# Reshaping a nanobody against Roseobacter acetolactate synthase

The surface this nanobody covered was built from a short helical stretch bearing neighbouring phenylalanines, an exposed strand with the loop leading into it, and the end of the protein chain. It belonged to acetolactate synthase from Roseobacter, and the sequence may represent just one domain of that protein.

Target: MTYVTEAAGVPDALQVPSGQAMDLFEVLVDRVDAETWIRFRFVAPSIARARGEISFFDVQDDFEHLCTRVALPYLKERDLSADAVVVSLLDRPAEFGQADDTLTQFIEVFRIKNGICAWEAL

Starting nanobody: QVQLVESGGGLVQAGGSLRLSCAASGILDGLNGMGWYRQAPGKERELVAGIATANGKRYYADSVKGRFTISRDNAKNTVYLQMNSLKPEDTAVYYCAAILSGYSSTTYWGQGTQVTVSS

The two are predicted to dock like this:
């Protein structure tokens, strides 16, 4: 069962390294096998394929920044525990799990180790 | 389903060269880029090199700039990593990545190919 928690933005933390516009619109608690994965879903209009300006490789630092500066404080404030934090960038708000080939979405998963966002091992 | 077939890894002495290849097949609608990541034991994975599908822009980790070159064949579903002037710190498992935008997962990974650089 997936639970939705209300989004709570931290404005300064939304200034990502790429400089692109960024807004948190949804936080979901998701059960993945025996783990708790907490999904932080952001609108980042600049990633839209029609704009052609930003690729996944341009925003690698944004993911770690958002995990560290937005997700971890969010979890601490609400006394939530997660095995993984998922950072999703969407070119527009969309329903989780929606199949839509016009939607641009980039996703990265971080393991939470000792209060630190670690890139998921390969 | 996306499948990635990697080749070209191996053992090489410091200062040597290797060329990695990766061919992607399957449903590649929404392909945003392809590239190479690496992971050594006890370390986090890192992006080594990438090439964006739309504009062909190439990306390199600072640690490999000037030594590694990523390229794409005309079919656009095969990428190569030319690795020159190899150093022992380049030792890792190298993974091909295909980046697809979508609702459930963005990155599809190959099986990985070991690169070992001896001093």

Every structure here was computed, and every verdict on binding was a prediction drawn from the modelled interface rather than a measurement. Residues are numbered sequentially along each chain, not by an antibody scheme. Each design was built on the best one so far, the incumbent, and compared with it.

## 1. Gly35Tyr/Lys57Leu

We began with the binder's Gly35, in CDR1, which grazed the target's Phe57, and Lys57, in CDR2, which formed a salt bridge with the target's Asp58. Replacing both was expected to hurt binding badly. The variant could not be placed reliably on the target. Tyrosine may have crowded Phe57, and leucine could not pair with a negative charge, but either replacement might have been responsible.

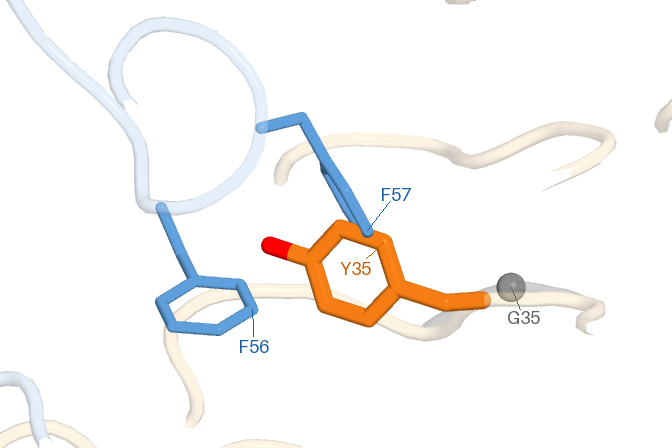
Gly35Tyr, laid onto the earlier pose beside target Phe56 and Phe57, with the old side chain gray, the new one orange and target residues blue. Only one of the repeated predictions is pictured each time, with dashes for its possible hydrogen bonds; the discussion ignores those that don't recur across predictions.

## 2. Gly102Pro/Tyr103His

In CDR3, the backbones of Gly102 and Tyr103 hydrogen-bonded to the target's Gln105, while the tyrosine lay against target Gly97, Gln98 and Ala99. This pair, too, was expected to hurt severely. Pro102 kept a bond to Gln105 but lost the backbone-to-backbone link, and His103 only brushed target Asp101, Gln105 and Ile107. Proline lacks an amide hydrogen and histidine covers less surface, so both were plausible culprits.

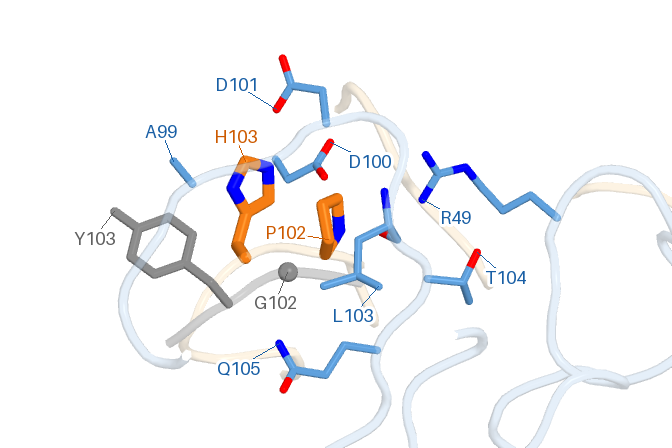
Gly102Pro/Tyr103His near target Arg49 and the stretch from Ala99 to Gln105.

## 3. Asn32Asp

Asn32, in CDR1, rested against the target's Ser55 and Phe106 and hydrogen-bonded to the backbone of Phe56. Aspartate here was expected to help, and this design became the incumbent. The contacts were unchanged, so they did not explain the gain. Perhaps keeping the shape while adding a negative charge suited a site near the target's Arg49.

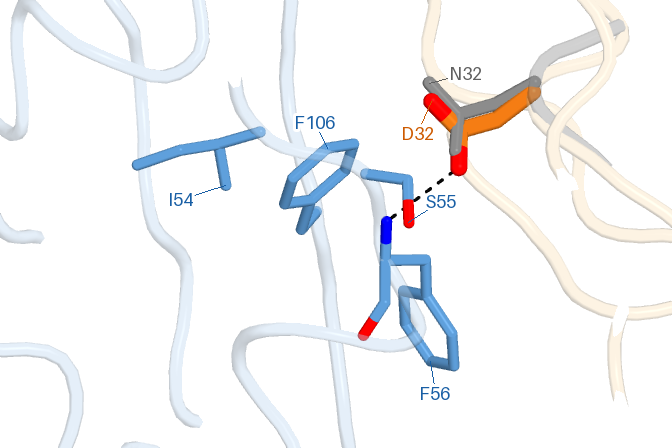
Asn32Asp with target Ile54, Ser55, Phe56 and Phe106.

## 4. Ser105Lys

The binder's Ser105, in CDR3, sat against the target's Gln105 and Ile107, hydrogen-bonding to the glutamine's backbone. Lysine was expected to hurt a great deal. It still touched Ile107 and reached a salt bridge with target Glu108, but left Gln105. Elsewhere, binder Asp32 paired with target Arg49 while losing Ser55 and the Phe56 backbone, and binder Arg45 lost target Trp119. The long side chain apparently shifted the fit at a cost the new salt bridges could not repay.

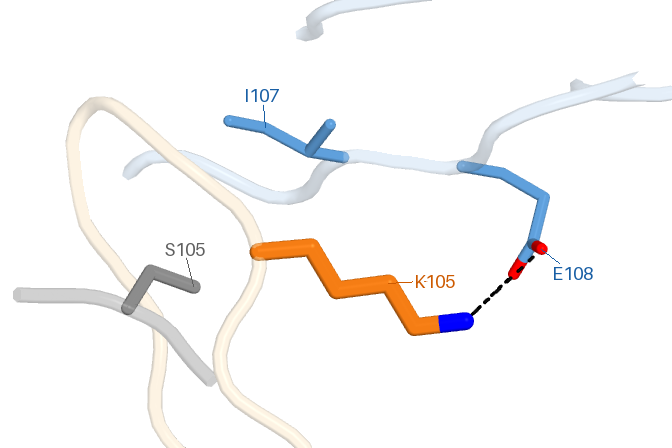
Ser105Lys beside target Ile107 and Glu108, with the old binder laid onto the new pose.

## 5. Gly50Ser

Gly50, in CDR2, made only glancing contact with the target's Phe57. Even a replacement as small as serine was expected to hurt heavily. No dependable complex emerged, suggesting that the glycine left room for the phenylalanine or allowed a backbone shape the binder needed.

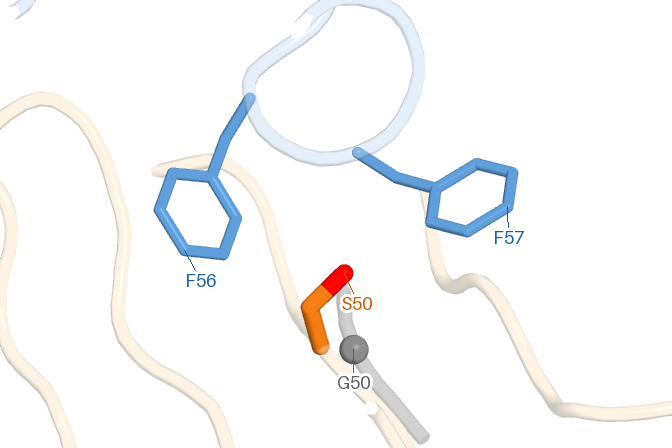
Gly50Ser near target Phe56 and Phe57.

## 6. Asp32Ser/Tyr103Val

The binder's Asp32 held target Ser55, Phe106 and the Phe56 backbone. Its Tyr103 lay along target Gly97 to Ala99, with hydrogen bonds to Gly97 and Gln105. Shrinking both was expected to hurt greatly, and the model found no convincing placement. Lost reach at either site could have been the cause.

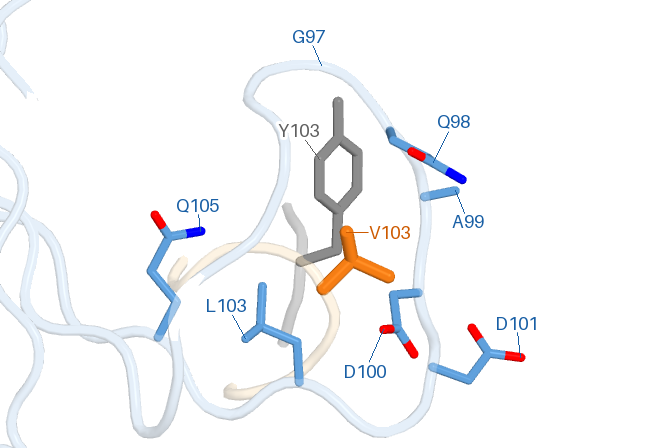
Tyr103Val, laid onto the earlier pose, with target Gly97 to Asp101, Leu103 and Gln105.

## 7. Thr53Val

Thr53, in CDR2, had no lasting contact with the target. Valine was expected to make little difference, and the incumbent stayed. The new residue found no partner either, so exchanging a hydroxyl for a methyl group probably happened too far from the interface to matter.

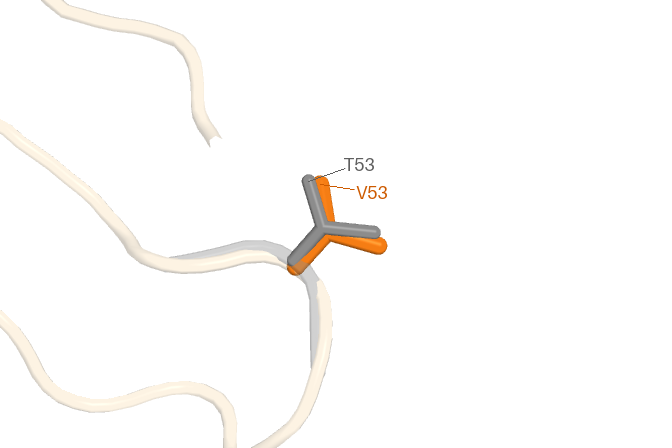
Thr53Val, with no target residue close enough to be drawn.

## 8. Tyr59Asp

Tyr59, also in CDR2, hydrogen-bonded to the target's Ser55 and Asp58 and leaned against Phe57 and Asp58. The expectation was that aspartate would hurt substantially. The binding arrangement became uncertain, plausibly because the replacement removed an aromatic surface and brought a negative charge close to the target's own Asp58.

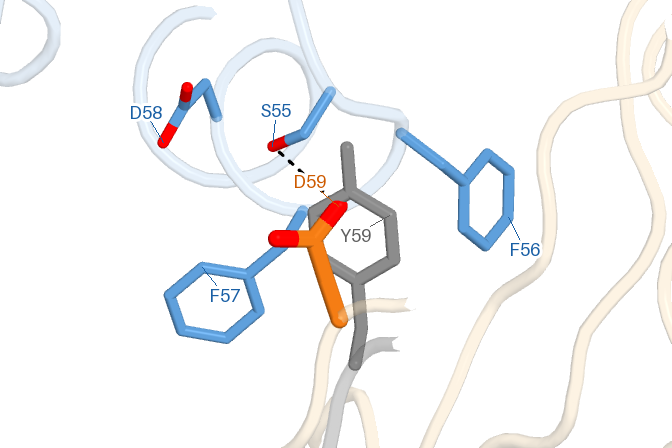
Tyr59Asp facing target Ser55, Phe56, Phe57 and Asp58.

## 9. Ile99Leu

Ile99, in CDR3, nestled against the target's Phe56 and Phe57. Its isomer leucine was expected to hurt markedly, and gave no trustworthy model of the complex. The two are similarly hydrophobic but branch at different carbons, which suggested that these rings required a particular shape.

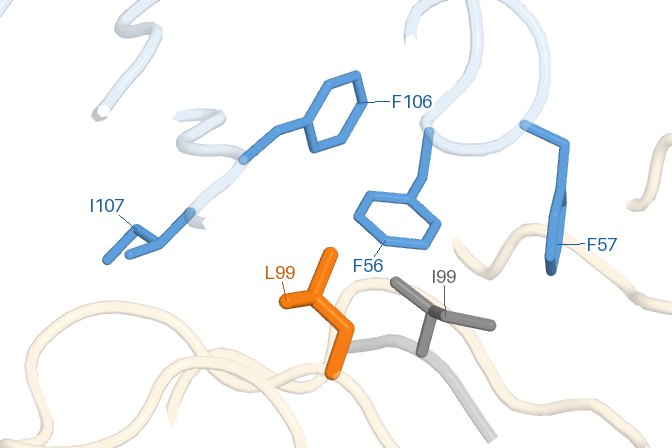
Ile99Leu among target Phe56, Phe57, Phe106 and Ile107.

## 10. Gly33Arg

Gly33, in CDR1, lightly touched the target's Phe57. With arginine there, the design was expected to suffer badly. It had no well-defined position on the target, probably because a long, charged side chain could not fit beside that hydrophobic ring.

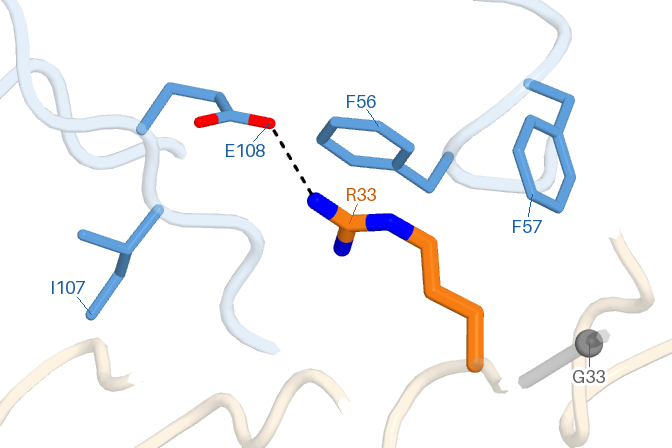
Gly33Arg with target Phe56, Phe57, Ile107 and Glu108.

## 11. Gly30Asn/Ser104Asn

Neither Gly30 in CDR1 nor Ser104 in CDR3 touched the target consistently. Together, the asparagines were expected to help, and the design took over as incumbent. Asn30 now lay against the target's Arg49, while Asn104 remained without a partner. That made the arginine contact an attractive explanation, although neither replacement was tested alone.

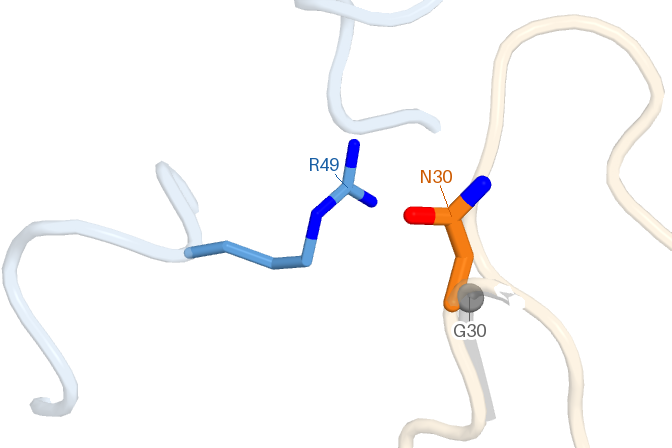
Gly30Asn next to target Arg49.

## 12. Ser105Ala

The binder's Ser105 still contacted target Gln105 and Ile107 and hydrogen-bonded to the glutamine's backbone. Trimming it to alanine was expected to help, giving a new incumbent. Ala105 kept both neighbours but gave up the hydrogen bond. Taken with the lysine result, this suggested a tight site where a small, nonpolar group beside Ile107 was worth more than a hydroxyl.

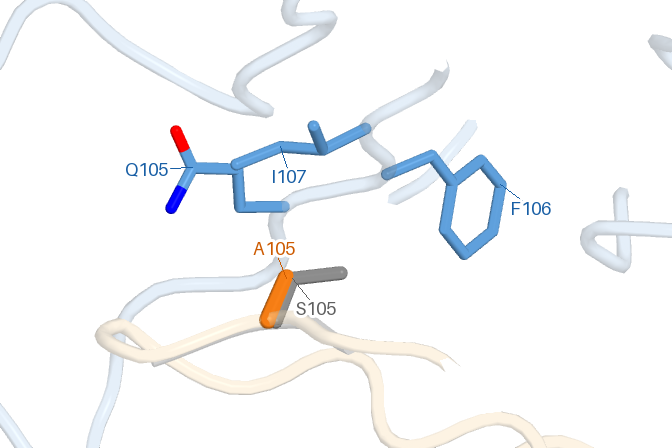
Ser105Ala against target Gln105, Phe106 and Ile107.

## 13. Asp32Trp

By now the binder's Asp32 touched target Ser55, Phe56 and Phe106, retaining its bond to the Phe56 backbone. Tryptophan was expected to hurt considerably. It added contact with target Phe57 but lost that hydrogen bond. Binder Tyr37 gained a bond to target Gln60, and binder Trp109 met target Trp119. However, binder Asn30 let go of target Arg49, and binder Gln39 of target Ala121 and Leu122. The bulky ring seemed to have displaced the nanobody while removing a polar anchor.

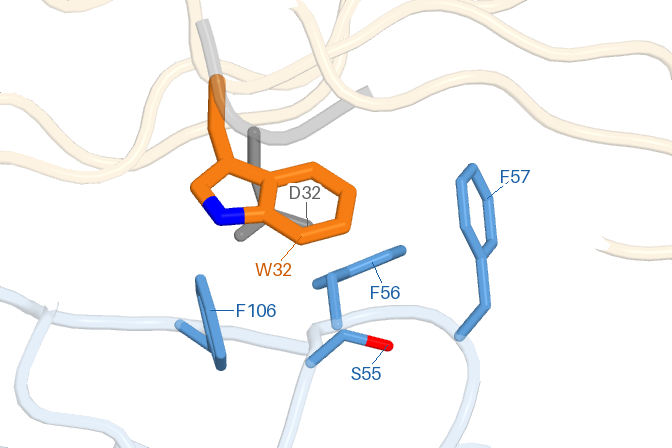
Asp32Trp with target Ser55, Phe56, Phe57 and Phe106.

## 14. Asp32Lys

The same aspartate, tucked against the target's Ser55, Phe56 and Phe106, was next exchanged for lysine. This was expected to hurt sharply, and no credible binding mode remained. Extra length and a positive charge near target Arg49 may both have counted against it. The replacements at this position were consistent with a preference for a compact hydrogen-bonding group, ideally a negative one.

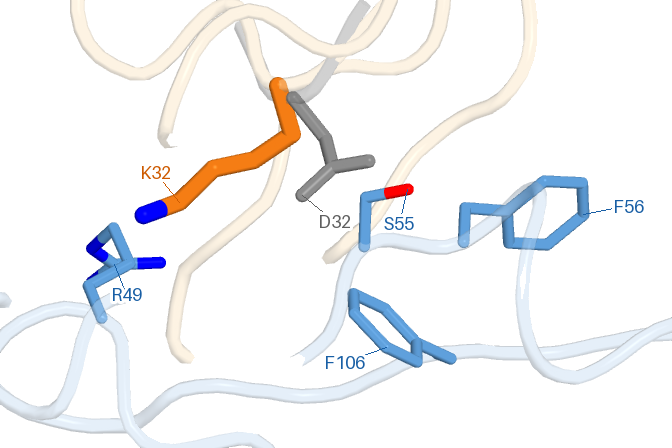
Asp32Lys, laid onto the earlier pose, near target Arg49, Ser55, Phe56 and Phe106.

## 15. Tyr103Trp

In the incumbent, Tyr103 lay against target Ala99, Asp100 and Leu103, its backbone bonded to target Gln105. Tryptophan was expected neither to help nor to hurt appreciably, and was not adopted. It kept those contacts and added target Gly97 and Gln98, while binder Tyr37 gained a bond to target Gln60. The added contacts brought no predicted benefit, perhaps because tyrosine already covered this loop adequately.

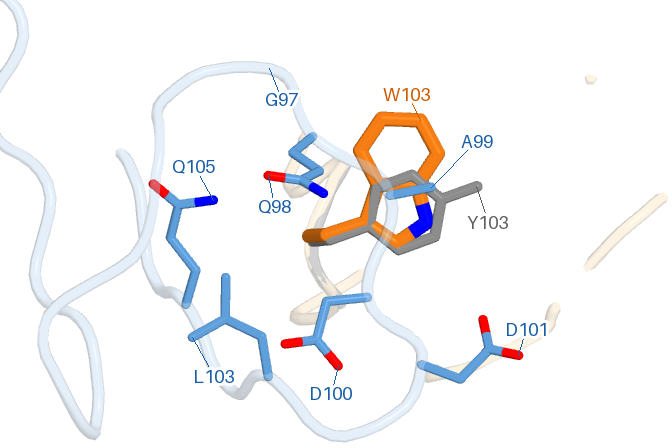
Tyr103Trp along target Gly97 to Asp101, Leu103 and Gln105.

## What this target wanted from a binder

The best design overall was design 12, carrying Gly30Asn/Asn32Asp/Ser104Asn/Ser105Ala. Its interface was modelled with confidence, and it was expected to bind far better than the starting nanobody.

Its sequence: QVQLVESGGGLVQAGGSLRLSCAASGILDNLDGMGWYRQAPGKERELVAGIATANGKRYYADSVKGRFTISRDNAKNTVYLQMNSLKPEDTAVYYCAAILSGYNATTYWGQGTQVTVSS

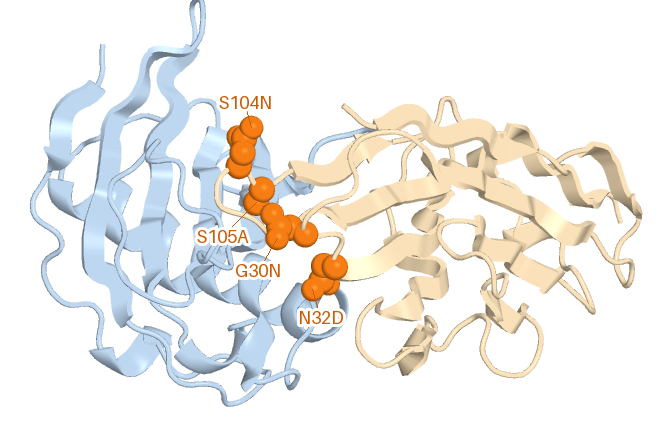
The whole final complex, with the target pale blue, the binder pale orange and side chains that differ from the start as orange spheres.

Around the target's Phe56 and Phe57, the predictions favored a close fit: isoleucine at binder position 99, tyrosine at 59, a compact aspartate at 32, and glycines left at 33 and 50. Binder Gly35 and Lys57, the latter paired with target Asp58, also seemed worth keeping, though they were only changed together.

Along the target's strand, the models favored a small, nonpolar alanine at binder position 105 and preserved backbone bonds from CDR3 to target Gln105. Tyrosine or tryptophan served at binder position 103, against the adjoining loop. At the edge, the polar Asn30 and Ser101 of the binder hydrogen-bonded to target Arg49.

The framework supplied the rest, although it was never varied. Binder Leu47 met target Phe57, binder Arg45 paired with target Glu108, and binder Gln39, Glu44, Arg45, Tyr95 and Trp109 cradled the target's tail from Trp119 to Leu122.

The predictions argued against added bulk beside the phenylalanines, lysine at binder positions 32 or 105, and a negative charge facing target Asp58. They favored small replacements that preserved the fit, since extra contacts alone did not make a design better.